# Designing a helical minibinder against FliT

A helical surface that mixes nonpolar and charged side chains poses a chemical problem: a binder must cover the nonpolar patches while compensating any polar groups that it takes out of water. The site on the bacterial flagellar protein FliT was such a surface. All structures and binding outcomes described here came from computation, not experiment.

Target sequence: MLHKGLQKEIIKELCTINKNIVDVLEKDDLDAIKSLSEKYQRAMKCLTDSGPITDPDQHQPVSDLNKIILRTCKLLEEKKNQILNRLIKTDKAKKCANAYENNVSGGR

Starting binder sequence: SERRQRRILRELFLIQLGGRALNRGFRRAAGLPNELEAAEEAQEAQEAELLETDDPEERRRIRAVIEELGANVAAALQ

This is the structural model for those sequences.
Amino acid sequence: MLHKGLQKEIIKELCTINKNIVDVLEKDDLDAIKSLSEKYQRAMKCLTDSGPITDPDQHQPVSDLNKIILRTCKLLEEKKNQILNRLIKTDKAKKCANAYENNVSGGR
Amino acid sequence: SERRQRRILRELFLIQLGGRALNRGFRRAAGLPNELEAAEEAQEAQEAELLETDDPEERRRIRAVIEELGANVAAALQ
């Protein structure tokens, strides 16, 4: 079963999705990320299910896709860290408020 | 909201997890080294645990482990 055309189109789609994710991350339009995540997961599964990429014509497109994936992952790491830092600040604020109340009112 | 931020964080994690897995697969198929694979997988496991943990003290501990894993990766690249 030859699926060279399917793999070629999926690789193109993955490149487009990664570019769209980069755009969303740079614009901080994070509410758009869920739709892109769903598209990405489906496209990745389709590519994985299609088997090995053996077509020599796809070596350069795969290399280009790898470069875009690495750039996307770098931006993802930065954005994840920003969100984690916000969540940690919220946790510290809650802990300080609870500790103050416990130390003043209850002593338990 | 904190719930919205956690949902967004989960989506970003899933995207990065998939992208890294594809990258590792492409490099393996090309016979190229995957020097960061162990560090990436260890970090991914800790991030998955962080997303499932609600206790603030446990989240802080897991975050510190993630930071330590990142420092070990940086040292390995020197």
């Amino acid at each position: 079963m030859l699926h060279k055309g399917l793999q070629k189109e999926i690789i193109k789609e993955l490149c487009t999705i990664n570019k769209n994710i980069v755009d969303v991350l740079e614009k901080d339009d994070l509410d758009a990320i869920k739709s892109l995540s769903e598209k990405y997961q489906r496209a990745m599964k389709c590519l994985t299910d299609s088997g090995p990429i053996t077509d020599p014509d796809q070596h350069q497109p795969v290399s280009d896709l790898n470069k875009i994936i690495l750039r996307t992952c770098k931006l993802l790491e930065e954005k994840k860290n920003q969100i984690l830092n916000r969540l940690i600040k919220t946790d510290k604020a809650k802990k300080c408020a609870n500790a103050y109340e416990n130390n003043v009112s209850g002593g338990r | 909201s904190e719930r919205r931020q956690r949902r967004i964080l989960r989506e970003l994690f899933l995207i990065q997890l998939g992208g890294r897995a594809l990258n590792r697969g492409f490099r393996r198929a090309a016979g190229l080294p995957n020097e960061l694979e162990a560090a990436e997988e260890a970090q991914e496991a800790q991030e998955a645990e962080l997303l499932e943990t609600d206790d603030p003290e446990e989240r802080r501990r897991i975050r510190a482990v993630i930071e330590e894993l990142g420092a070990n990766v940086a040292a390995a690249l020197q």

The 78-residue binder met FliT mainly through helix 1, with further contacts from helices 2 and 3. A script chose the edits and applied them to the template, the best design so far. All edits refer to binder residues.

1. I15W replaced a helix 1 isoleucine that lay against target I21, I33, S37, Y40 and L76. The variant was a poorer predicted binder than the starting template. Tryptophan kept those neighbours and added target L36, but the binder shifted and its E11 lost a hydrogen bond to target S37. The ring was probably too bulky for the original fit.

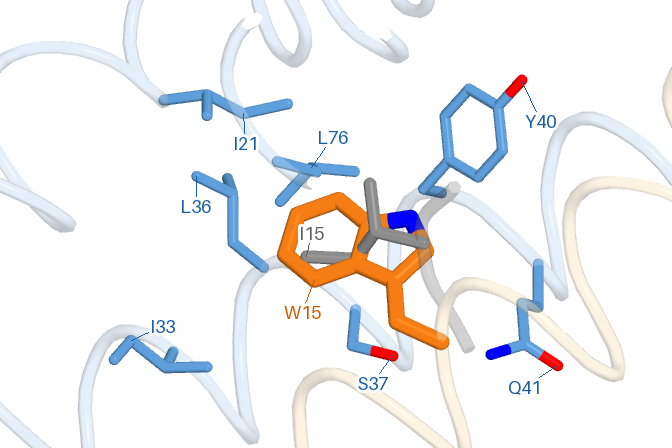
I15W near target I21, I33, L36 and Y40, with the old side chain gray, the new one orange and target residues blue. Each close-up shows one of several predicted models, with close polar atoms joined by dashes; the text counts only contacts that most of the models share.

2. L9Q changed a helix 1 leucine that rested on target K80, I83 and L84. Predicted affinity decreased sharply. The binder adopted a different pose, in which the glutamine only grazed target L87. A polar amide apparently could not substitute for leucine on this largely nonpolar patch.

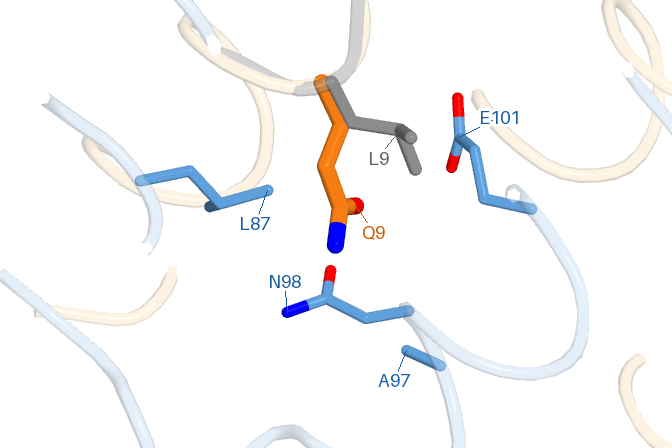
L9Q near target L87, A97, N98 and E101, with the old binder laid onto the new pose.

3. E2R+Q5R+L12P altered helix 1. E2 had touched target L87 and paired with K94, Q5 had brushed target I83, R86 and L87, and L12 had contacted target I33, L76, K79 and K80. The combination was predicted to be severely damaging. No reliable pose emerged, so new contacts could not be assigned. Proline may have disrupted the helix, although its effect was not isolated.

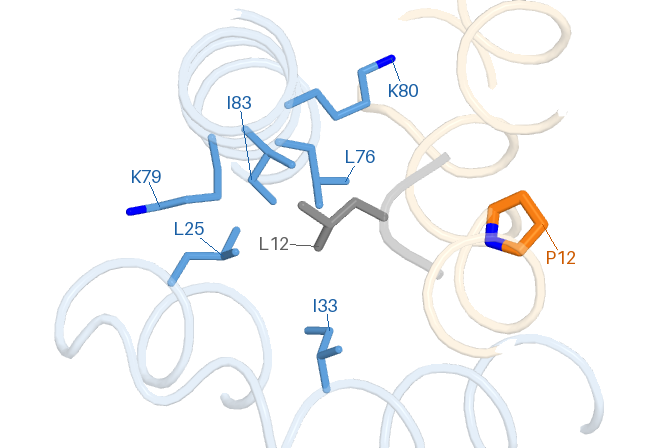
L12P near target I33, L76, K79 and K80, with the variant laid onto the earlier design's pose.

4. L12V+G18M+P56H shortened the same leucine, replaced a helix 1 glycine that scarcely reached target M44, and changed a helix 3 proline beside target D91. These edits were predicted to weaken binding. M18 met target Y40 and Q41, and H56 hydrogen-bonded to target D91, but V12 lost target I33 and K79. That loss may have outweighed the additions.

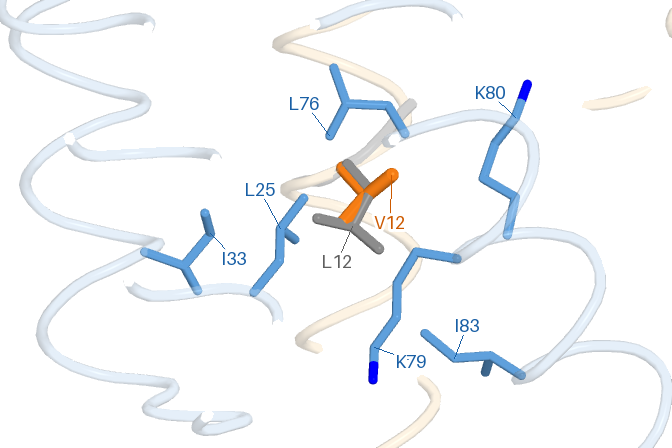
L12V near target I33, L76, K79 and K80.

5. Q5L+L22Y+N72Y changed the loosely engaged Q5, a helix 1 leucine touching target M44, and a helix 3 asparagine without a stable target contact. This variant was a much better predicted binder and became the template. L5 settled against target I83, R86 and L87. Y22 spanned target M44, L47, L65, N66 and I69 and hydrogen-bonded to the backbone of V62, while Y72 found no lasting partner. Fuller packing at positions 5 and 22 probably contributed, though this variant could not apportion the credit.

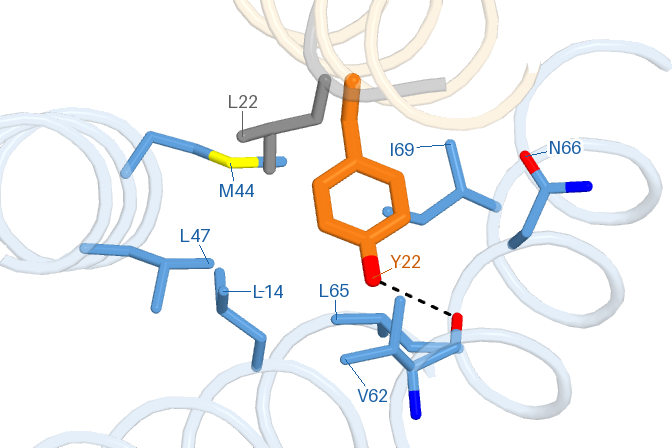
L22Y near target M44, L47, V62, L65, N66 and I69.

6. Q16E replaced a helix 1 glutamine that lay against target C73 and L76 and hydrogen-bonded to E77, K80 and the C73 backbone. The edit was predicted to impair binding greatly. Glutamate formed a salt bridge with target K80 but placed its negative charge near target E77. The neutral amide, which both donates and accepts hydrogen bonds, seemed better suited to these oppositely charged neighbours.

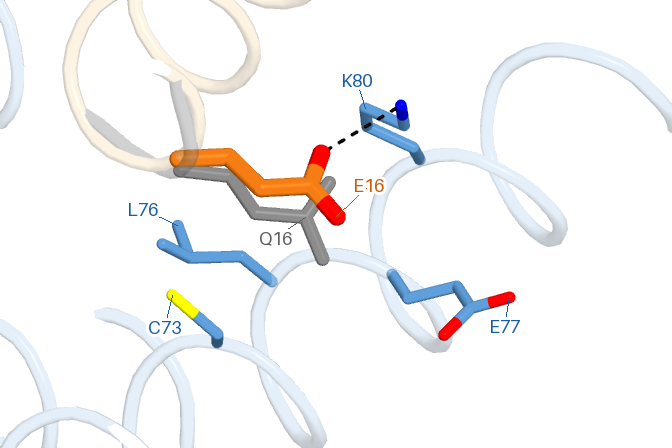
Q16E near target C73, L76, E77 and K80.

7. In I8M+I15K+G70H, I8 of helix 1 had touched target L30 and I83, I15 had occupied the patch around target I21 and Y40, and G70 of helix 3 had skimmed target E77. Predicted affinity decreased steeply. The pose shifted, M8 added target D28, and H70 hydrogen-bonded to target E77, but K15 touched only target K34 and S37. Introducing charge at a nonpolar site was a plausible, unisolated cause.

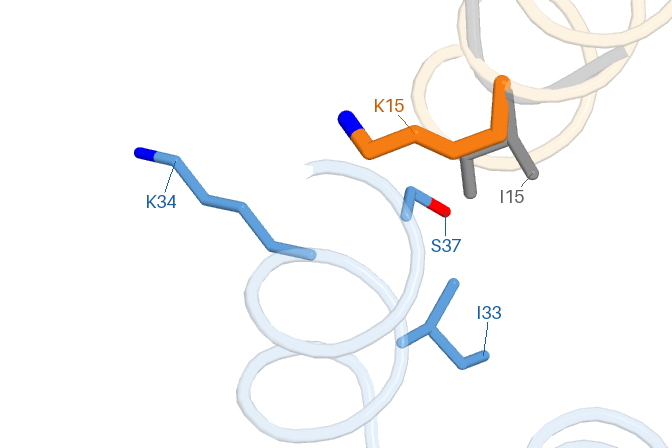
I15K near target I33, K34 and S37, with the old binder laid onto the new pose.

8. L14K+Q16M+L50E replaced a helix 1 leucine against target Q41, the hydrogen-bonding Q16, and a helix 2 leucine against target L84. The result was a far poorer predicted binder. K14 only brushed target S37 and Q41, M16 touched target L76 and E77 without hydrogen bonds, and E50 had no stable target partner. Losing the Q16 network may have mattered, but the three effects were confounded.

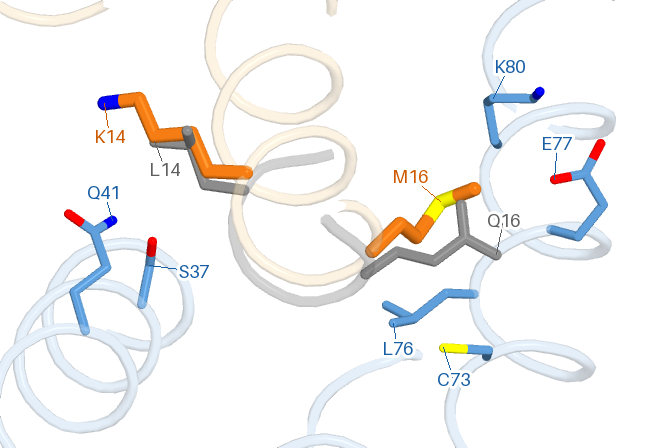
Q16M and L14K near target S37, Q41, L76, E77 and K80.

9. L14K alone replaced the leucine beside target Q41. Predicted affinity increased, and the edit joined Q5L+L22Y+N72Y in the template. Lysine kept the contact with target Q41. Elsewhere, binder R4 exchanged its salt bridge with target D31 for a hydrogen bond to the D28 backbone, and binder R7 met target L30. The local contact did not explain the gain, but the result implicated Q16M, L50E or both in variant 8.

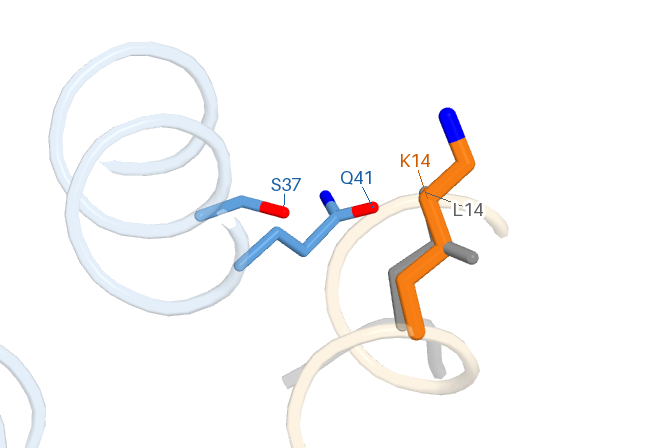
L14K near target S37 and Q41.

10. E2F+L12F+Q16K changed the glutamate paired with target K94, the leucine on target L76, K79 and K80, and the glutamine bridging target E77 and K80. Together they were predicted to weaken binding substantially. F2 touched target L87 and T90 without a salt bridge, and F12 added target L25, L30 and I83. K16 paired with target E77 but lay near the positive K80. Extra packing apparently could not offset the disturbed polar contacts.

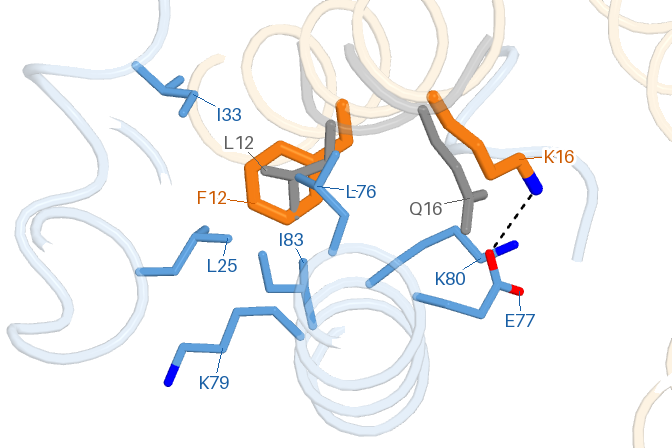
L12F and Q16K near target L25, L76, E77, K79, K80 and I83.

11. Y22V removed the ring that stretched from target M44 to the V62 backbone. The edit was predicted to be damaging. Valine retained only target M44 and I69 and made no hydrogen bond, suggesting that tyrosine's reach, its hydroxyl or both were useful here.

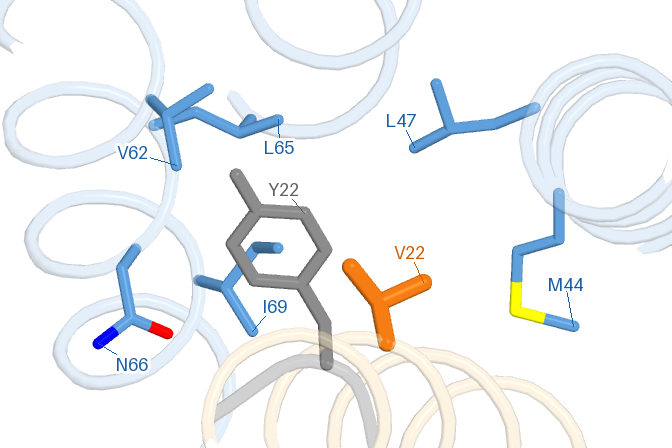
Y22V near target M44, L47, V62, L65, N66 and I69.

12. L5G removed the side chain lying against target I83, R86 and L87. A large decrease in predicted affinity followed. Glycine scarcely reached target I83, and binder E2 lost its salt bridge with target K94. Lost packing and glycine's low helix propensity were both plausible causes.

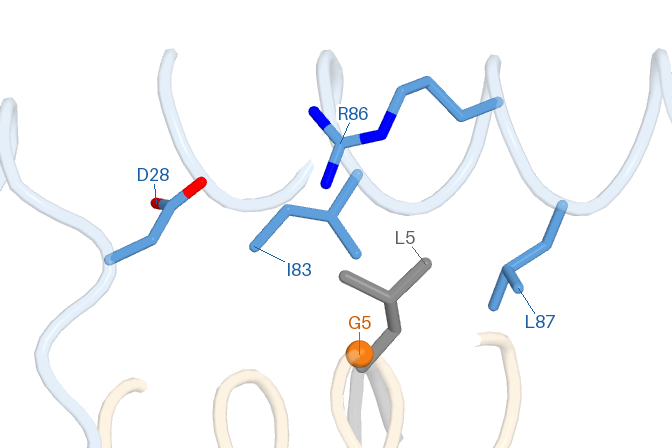
L5G near target D28, I83, R86 and L87.

13. R59H replaced a helix 3 arginine that formed a salt bridge with target D91. It was predicted to impair binding severely. Histidine, shorter and usually neutral, made no persistent target contact. The charge pair therefore appeared important, although it lay outside the main binding helix.

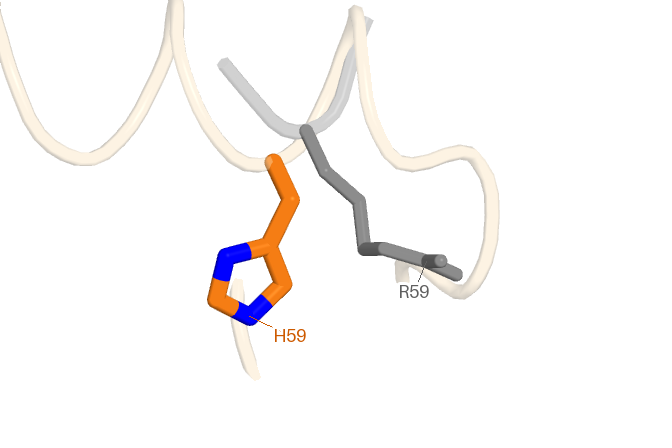
R59H with the old binder laid onto the new pose and no target residue close enough to be drawn.

14. Y22I replaced the tyrosine that contacted target M44, L47, L65, N66, I69 and the V62 backbone. The variant was a much poorer predicted binder. Isoleucine touched the target's L14, Y40, M44 and I69 but lost the other partners, including the hydrogen bond. As with valine, a branched aliphatic group seemed unable to replace the phenol ring, though the contacts did not explain the larger penalty.

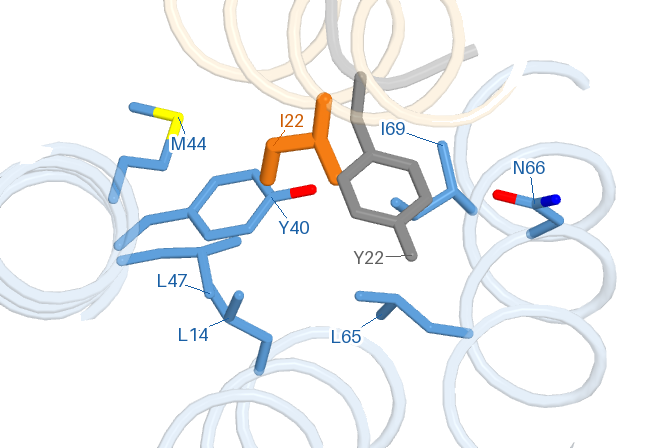
Y22I near target L14, Y40, M44, L47 and I69.

15. K14N shortened the side chain resting on target Q41. This edit was predicted to be highly damaging. Asparagine only grazed target S37 and Q41, and binder R4, R7 and I8 lost contacts around target D28 and L30. Since leucine and lysine could both lie against target Q41, a longer hydrocarbon segment probably mattered.

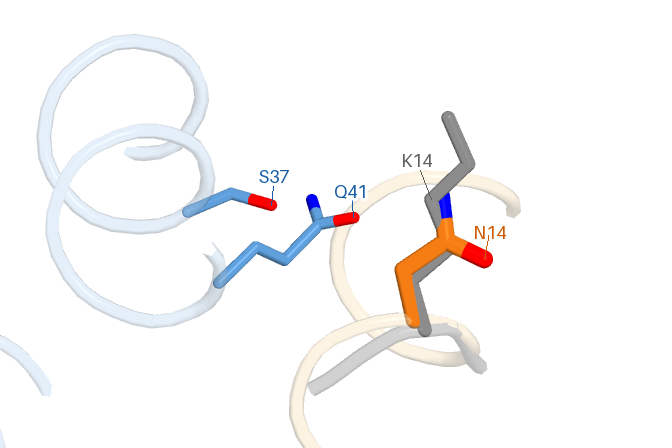
K14N near target S37 and Q41.

16. E2R+L5R+L12H changed the partner of target K94 and the leucines covering target I83, R86 and L87 and target L76, K79 and K80. Predicted affinity decreased greatly. In a shifted pose, R2 had no stable target contact, R5 paired with target D91 near the positive K94, and H12 merely skimmed target I83 and L84. Lost nonpolar packing probably contributed, though no single edit could be blamed.

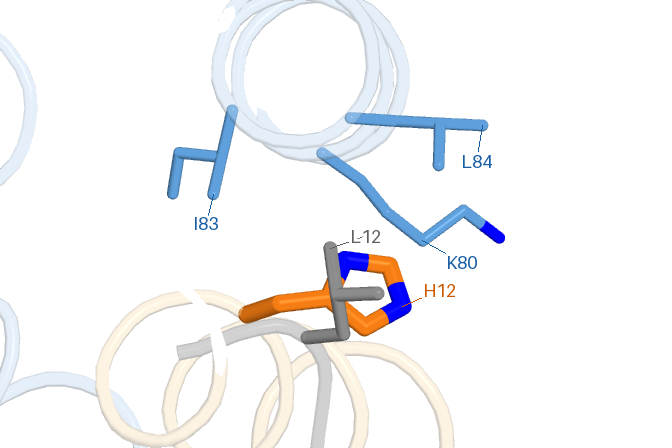
L12H near target K80, I83 and L84, with the old binder laid onto the new pose.

The best design overall was variant 9, carrying Q5L+L14K+L22Y+N72Y. It was a far better predicted binder than the starting design, and its interface was modelled with confidence.

Final binder sequence: SERRLRRILRELFKIQLGGRAYNRGFRRAAGLPNELEAAEEAQEAQEAELLETDDPEERRRIRAVIEELGAYVAAALQ

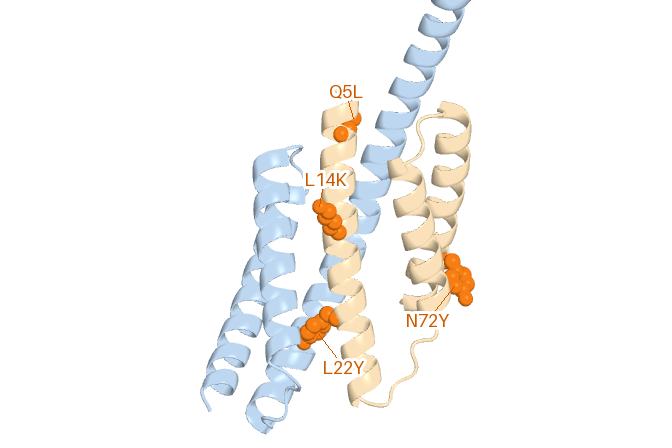
The final complex, with the target pale blue, the binder pale orange and the side chains that differ from the start shown as orange spheres.

Against FliT, the predictions favored a row of aliphatic side chains on binder helix 1: L5 and L9 against target I83 and its neighbours, and I15 against target I21 and Y40. Binder L12 probably belonged to this row, although it was only changed alongside other residues. Position 22 favored tyrosine, with its broad packing and hydrogen bond to the target backbone. Y72 was carried along without evidence of a benefit of its own.

Among the binder's polar positions, the predictions favored lysine at 14 beside target Q41, a neutral glutamine at 16 between target E77 and K80, and arginine at 59 opposite target D91. They disfavored polar residues or glycine in the aliphatic row, tryptophan at 15, valine or isoleucine at 22, asparagine at 14, a charge at 16 and loss of the salt bridge at 59.